A nanobody against fungal H/ACA ribonucleoprotein complex subunit 2

The starting design is a 119-residue nanobody that sits across helices and an adjoining loop of its target, fungal H/ACA ribonucleoprotein complex subunit 2. All structures and binding effects described here are predicted by computation, and none has been measured.

Target sequence: MGKEESKEYDKETLSMLSPISSPLAPPKLKKKLLKLIKKAAKEKMIRRGVKEVVKAIRKEQKGVVVIGGDISPLDVIAHLPVLCEDANIPYVYVPSRVELGEAALSKRPTSVILVVEKKGSEYSESLEECSGLMKKL

Starting nanobody: EVQLVESGGGLVQPGGSLRLSCAASGFTSDDYLSSWVRQAPGKGLEWVSYIFSRSGKINYADSVKGRFTISRDNSKNTLYLQMNSLRAEDTASYYCARLDLSDDVQLVWGQGTLVTVSS

Residues are numbered sequentially along each chain, without an antibody numbering scheme. The binder's Leu33, Ser35, Trp47, Tyr50, Leu107 and Trp109 gather around target His79 and Val82. Its Phe52 and Leu99 touch target Leu83, while its Val105 and Leu101 meet target Val54 and Arg58, respectively. Salt bridges join binder Asp31 to target Arg58 and binder Lys57 to target Asp86. Each trial mutates the template, the best design so far.

If Leu33→Gly + Leu107→Val is engineered into this binder, the target is predicted to find it a looser partner. In the template, Leu33 of CDR1 covers target His79 and Val82, and Leu107 of CDR3 covers target Val76 and His79. The variant cannot be placed reliably, so its contacts are unknown. Both mutations shorten side chains and may leave the histidine poorly enclosed.

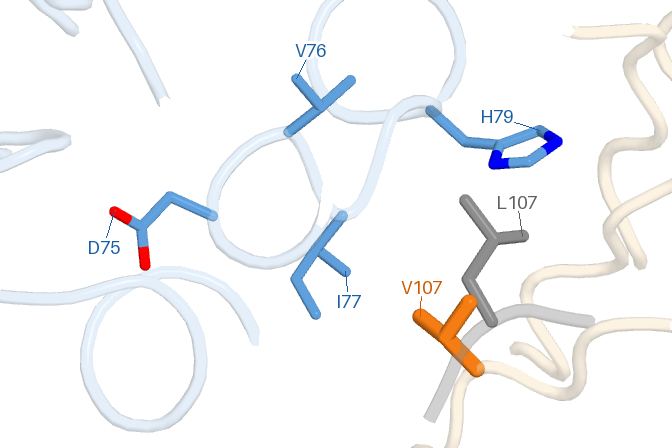
Leu107→Val near target Asp75, Val76, Ile77 and His79, with the old side chain gray, the new one orange and target residues blue. These views use one predicted model apiece and draw its polar contacts as dashes; the text counts only contacts that most of the models share.

With the template as the baseline, Phe52→Tyr + Lys57→Ala lowers predicted affinity. In CDR2, Phe52 lies against target Leu83 and Asp86, and Lys57 pairs with that aspartate. No dependable arrangement emerges for the variant. Alanine cannot form the salt bridge, a plausible cost, although the added hydroxyl at 52 may also matter.

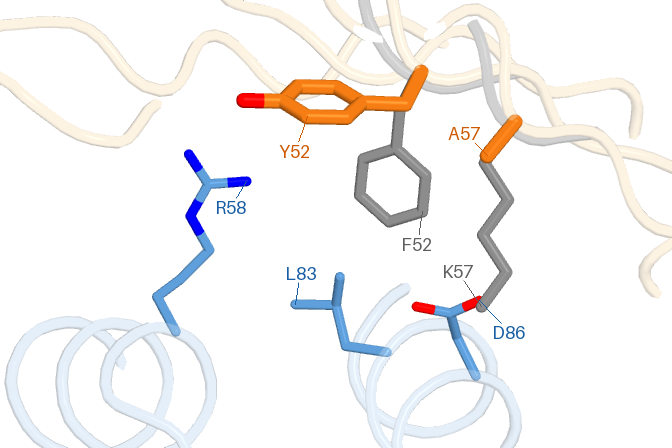
Phe52→Tyr + Lys57→Ala, overlaid on the template's pose, with target Arg58, Leu83 and Asp86.

Swapping in Leu33→His + Val105→Ile is expected to leave a weaker binder. Histidine puts a polar ring where leucine meets target His79 and Val82, and isoleucine enlarges the CDR3 side chain touching target Val54. The variant's position is uncertain, but a second loss involving Leu33 suggests that leucine suits this spot.

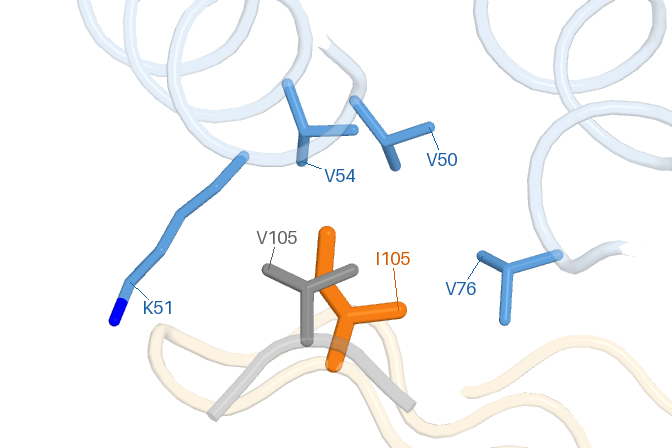
Val105→Ile beside target Val50, Lys51, Val54 and Val76.

With Leu99→Phe + Leu107→Glu in place, modelled binding is stronger than for the template. In CDR3, the new Phe99 touches target Val54 and His79 instead of Leu83. Glu107 replaces nonpolar contact at target Val76 and His79 with hydrogen bonds to the backbone of Ala78 and His79 and to the histidine side chain. Framework Trp47 also gains contact with both residues, including a hydrogen bond to His79. A carboxylate is well suited to exposed backbone NH groups, which may explain the gain, though neither mutation is tested alone. Both enter the template.

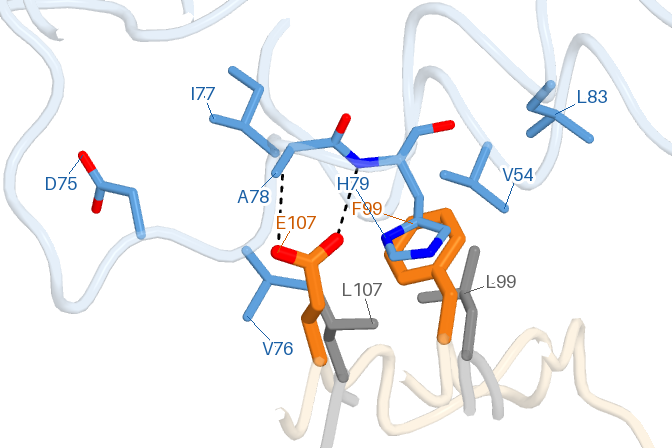
Leu107→Glu + Leu99→Phe with target Val54, Asp75, Val76, Ile77, Ala78, His79 and Leu83.

Were the binder to take on Tyr50→Phe + Val105→Phe, the predicted result would be little change in binding. Phe50 in CDR2 keeps the contact with target Val82 but lacks the tyrosine's hydrogen bond to Asp86. Phe105 extends the valine's contact with target Lys51 to Val54 and Lys55, while binder Trp47 loses its hydrogen bond and Trp109 its contact with target His79. Gains and losses may cancel, and the template stays.

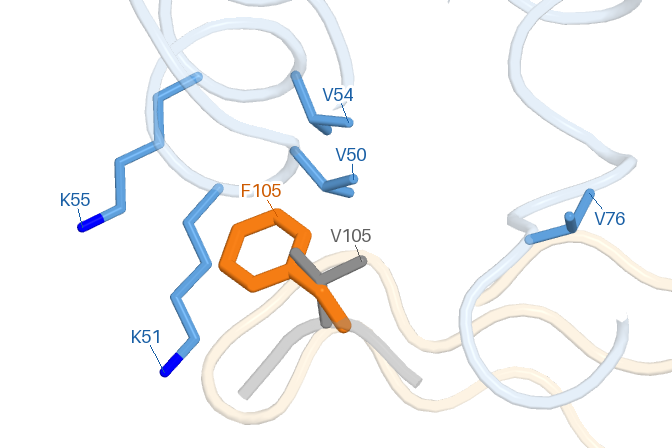
Val105→Phe with target Val50, Lys51, Val54, Lys55 and Val76.

The Lys57→Arg + Phe99→Leu variant gains affinity in the prediction. Arg57 preserves the salt bridge to target Asp86, and its guanidinium group offers more hydrogen-bond donors than lysine does. The restored Leu99 lies against target Ile77, His79 and Leu83, where phenylalanine touched Val54 and His79. Its flexible side chain may fit this hollow better, so the ring appears dispensable. Some contacts disappear, those of binder Val105 with target Lys51 and binder Trp109 with target His79. The template now differs from the start by Arg57 and Glu107.

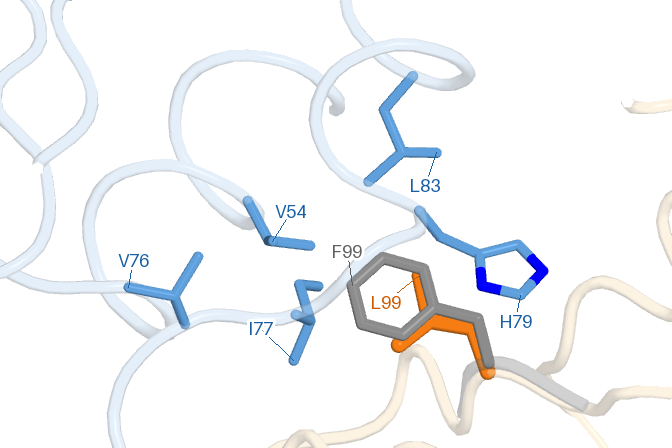
Phe99→Leu among target Val54, Val76, Ile77, His79 and Leu83.

If Asp104→Glu + Glu107→Leu is introduced, the target is expected to find the binder a much looser partner. Asp104 in CDR3 has no steady contact, whereas the longer Glu104 forms a salt bridge with target Lys51. Leu107 returns to target Val76 and His79 but cannot make the glutamate's hydrogen bonds, and binder Trp47 loses its bond to the histidine too. The new salt bridge apparently cannot make up for this network, and the template is kept.

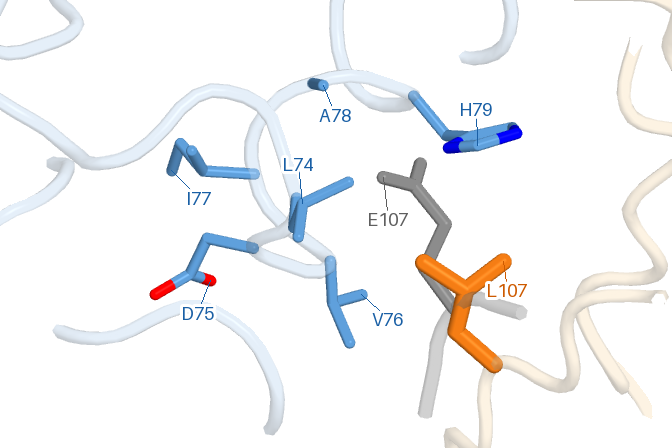
Glu107→Leu beside target Leu74, Asp75, Val76, Ile77, Ala78 and His79.

Relative to the template, Tyr50→Asp + Arg57→Met sharply lowers computed affinity. Both original side chains bond to target Asp86, and the tyrosine also covers Val82. The variant has no trustworthy placement. Removing a positive charge and adding a negative one near the target's aspartate probably turns attraction into repulsion.

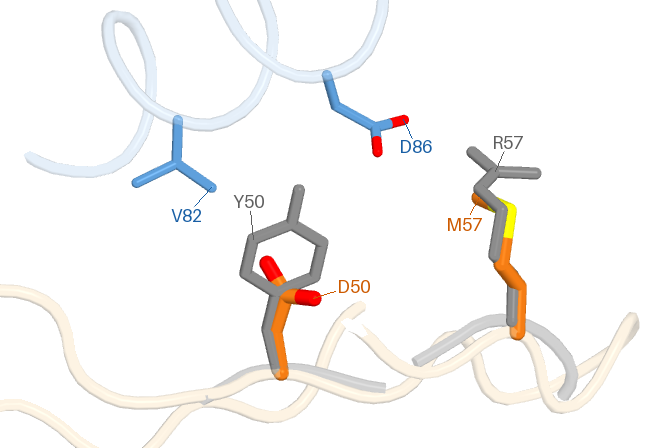
Tyr50→Asp + Arg57→Met, superimposed on the template's pose, with target Val82 and Asp86.

Swapping in Asp31→Val + Phe52→Leu is predicted to leave a far weaker binder. Valine cannot keep the CDR1 salt bridge to target Arg58, and leucine offers less surface than phenylalanine to target Leu83 and Asp86. How the variant sits is unresolved, but neither new side chain can pair with the arginine, which may account for the loss.

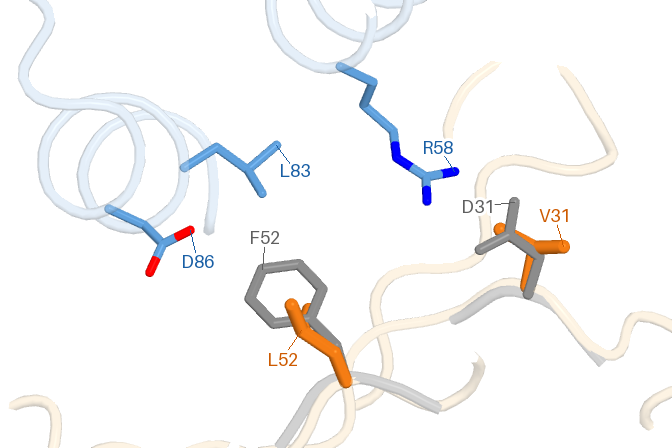
Phe52→Leu + Asp31→Val, laid over the template's pose, with target Arg58, Leu83 and Asp86.

With Tyr50→Arg + Leu101→Tyr in place, predicted binding is much weaker than for the template. Tyr50 normally spans target Val82 and Asp86, while Leu101 in CDR3 touches target Arg58 and Leu83 and bonds to the arginine through its backbone. The variant finds no convincing fit. Both mutations bring more polar groups toward partly nonpolar surfaces, and either could be responsible.

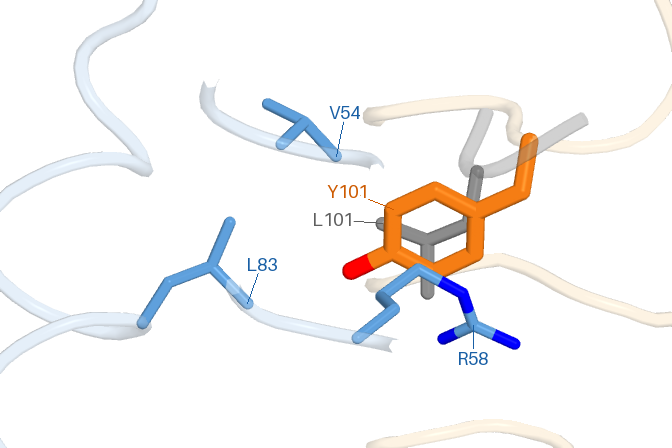
Leu101→Tyr near target Val54, Arg58 and Leu83.

Were the binder to take on Phe52→Asp + Leu101→Phe, the modelled result would be an improvement in binding. Asp52 gives up contact with target Leu83 and forms a salt bridge with Arg58, despite lying close to the like charge of Asp86. Phe101 loses the backbone bond to target Arg58 but spreads across Val54, Arg58 and Leu83. Binder Leu33 gains target Val82 and Leu83, and binder Arg54 bonds to the backbone of target Arg58, although binder Trp47 and Asp103 lose hydrogen bonds. The mutations may complement each other, one supplying charge and the other nonpolar cover. Both are carried forward.

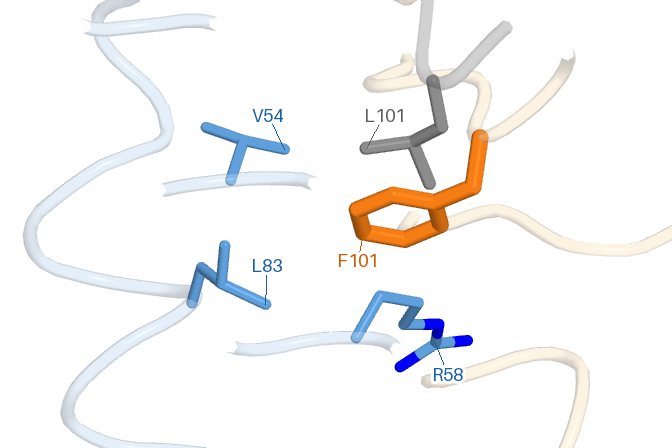
Leu101→Phe with target Val54, Arg58 and Leu83.

The Asp31→Tyr + Asp52→Glu variant loses much of its predicted affinity. Tyr31 rests against target Arg58 and hydrogen-bonds to it, but gives up the salt bridge. Glu52 keeps its own bridge to that arginine. Binder Arg54 loses its bond to the target backbone, and binder Leu33 loses target His79. Target Arg58 may favor having both short acidic partners, so that even a conservative lengthening could disturb the neighbors.

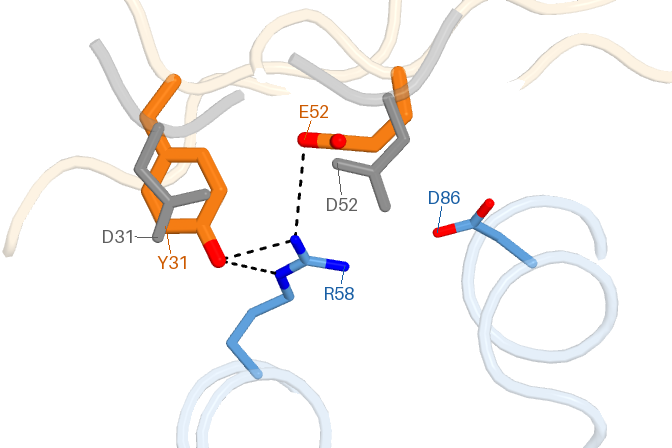
Asp52→Glu + Asp31→Tyr with target Arg58 and Asp86.

If Ser35→Glu + Arg57→Trp is built into the binder, the target is predicted to find it a far looser partner. The small Ser35 of CDR1 hydrogen-bonds to target His79, and Arg57 now holds target Asp86 by both side chain and backbone. The variant cannot be positioned with confidence. Glutamate may crowd the histidine, and tryptophan has no charge to offer the aspartate.

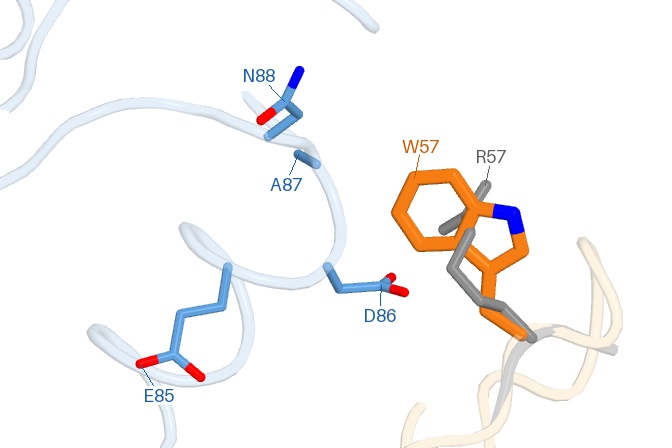
Arg57→Trp, overlaid on the template's pose, with target Glu85, Asp86, Ala87 and Asn88.

Against the template, Arg54→Tyr + Phe101→Tyr greatly lowers expected affinity. Binder Arg54 in CDR2 bonds to the backbone of target Arg58 despite their like charges, whereas Tyr54 only grazes that residue. Tyr101 keeps target Val54 and Arg58 but loses Leu83, and binder Leu33 loses target His79, Val82 and Leu83. Removing a repulsion seems not to help when a hydrogen bond and central contacts go with it.

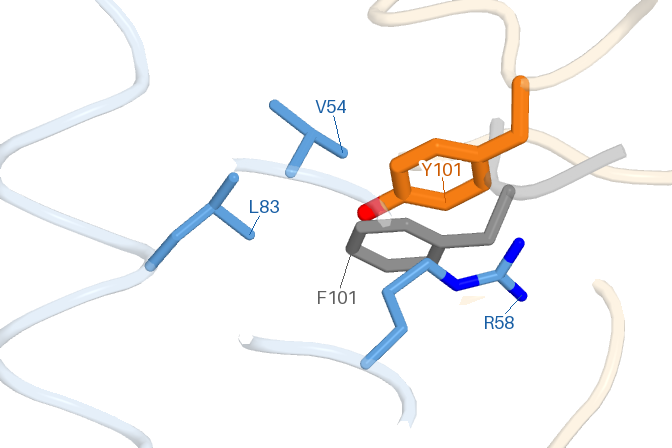
Phe101→Tyr beside target Val54, Arg58 and Leu83.

Swapping in Phe101→Tyr + Glu107→Tyr leaves a much weaker binder in the prediction. Here Tyr101 touches the same target residues as phenylalanine, so its contacts reveal no penalty. Tyr107 lies against target Val50, Val76 and His79 but makes none of the glutamate's hydrogen bonds. Their loss is the likelier cause, as with leucine at this position.

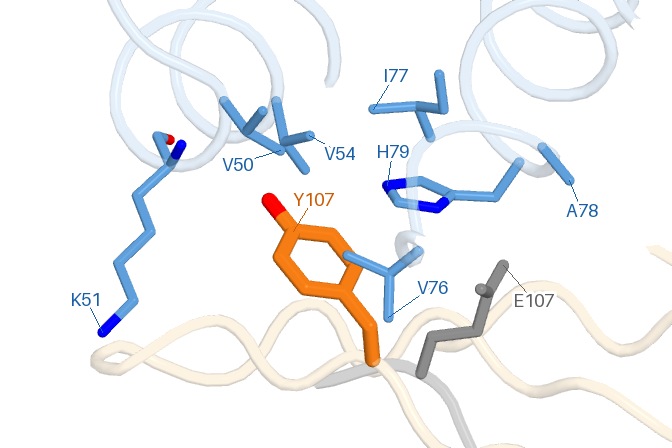
Glu107→Tyr with target Val50, Lys51, Val54, Val76, Ile77, Ala78 and His79.

The best design is therefore the template carrying Phe52→Asp + Lys57→Arg + Leu101→Phe + Glu107 in place of the original leucine. It is predicted to bind far better than the start, and its interface is modelled with confidence.

Final nanobody: EVQLVESGGGLVQPGGSLRLSCAASGFTSDDYLSSWVRQAPGKGLEWVSYIDSRSGRINYADSVKGRFTISRDNSKNTLYLQMNSLRAEDTASYYCARLDFSDDVQEVWGQGTLVTVSS

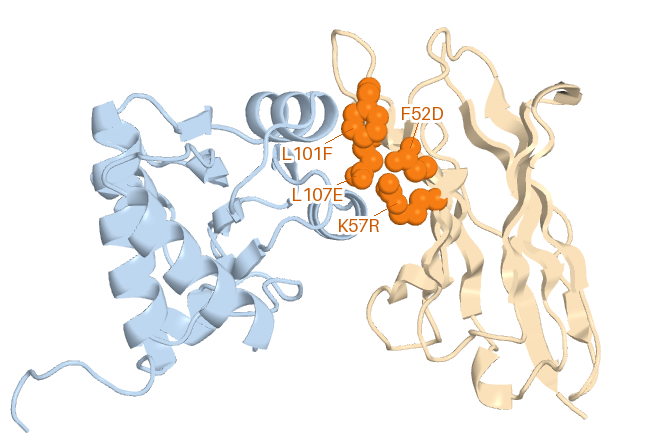
The final complex, with the target pale blue, the binder pale orange and side chains that differ from the start shown as orange spheres.

The predictions favor a binder that combines nonpolar cover with well-placed polar groups. Target Ala78 and His79 call for glutamate at binder position 107, supported by a small Ser35 and by Trp47. The nonpolar surface of target Val54, Ile77, Val82 and Leu83 suits the binder's Leu33, Leu99 and Phe101. Target Arg58 favors aspartates at 31 and 52 and a backbone bond from binder Arg54, while target Asp86 favors arginine at 57 and an aromatic ring at 50. Binder residues 103 to 105 meet target Lys51, Val54 and Lys55, where extra contact brings no evident gain.

Because the mutations come in pairs, individual preferences remain inferences. The predictions argue against replacing Leu33 with glycine or histidine, removing the charge at 31 or 57, putting a charge at 50, enlarging Ser35, using tyrosine at 101, and trading the hydrogen bonds of Glu107 for bulk.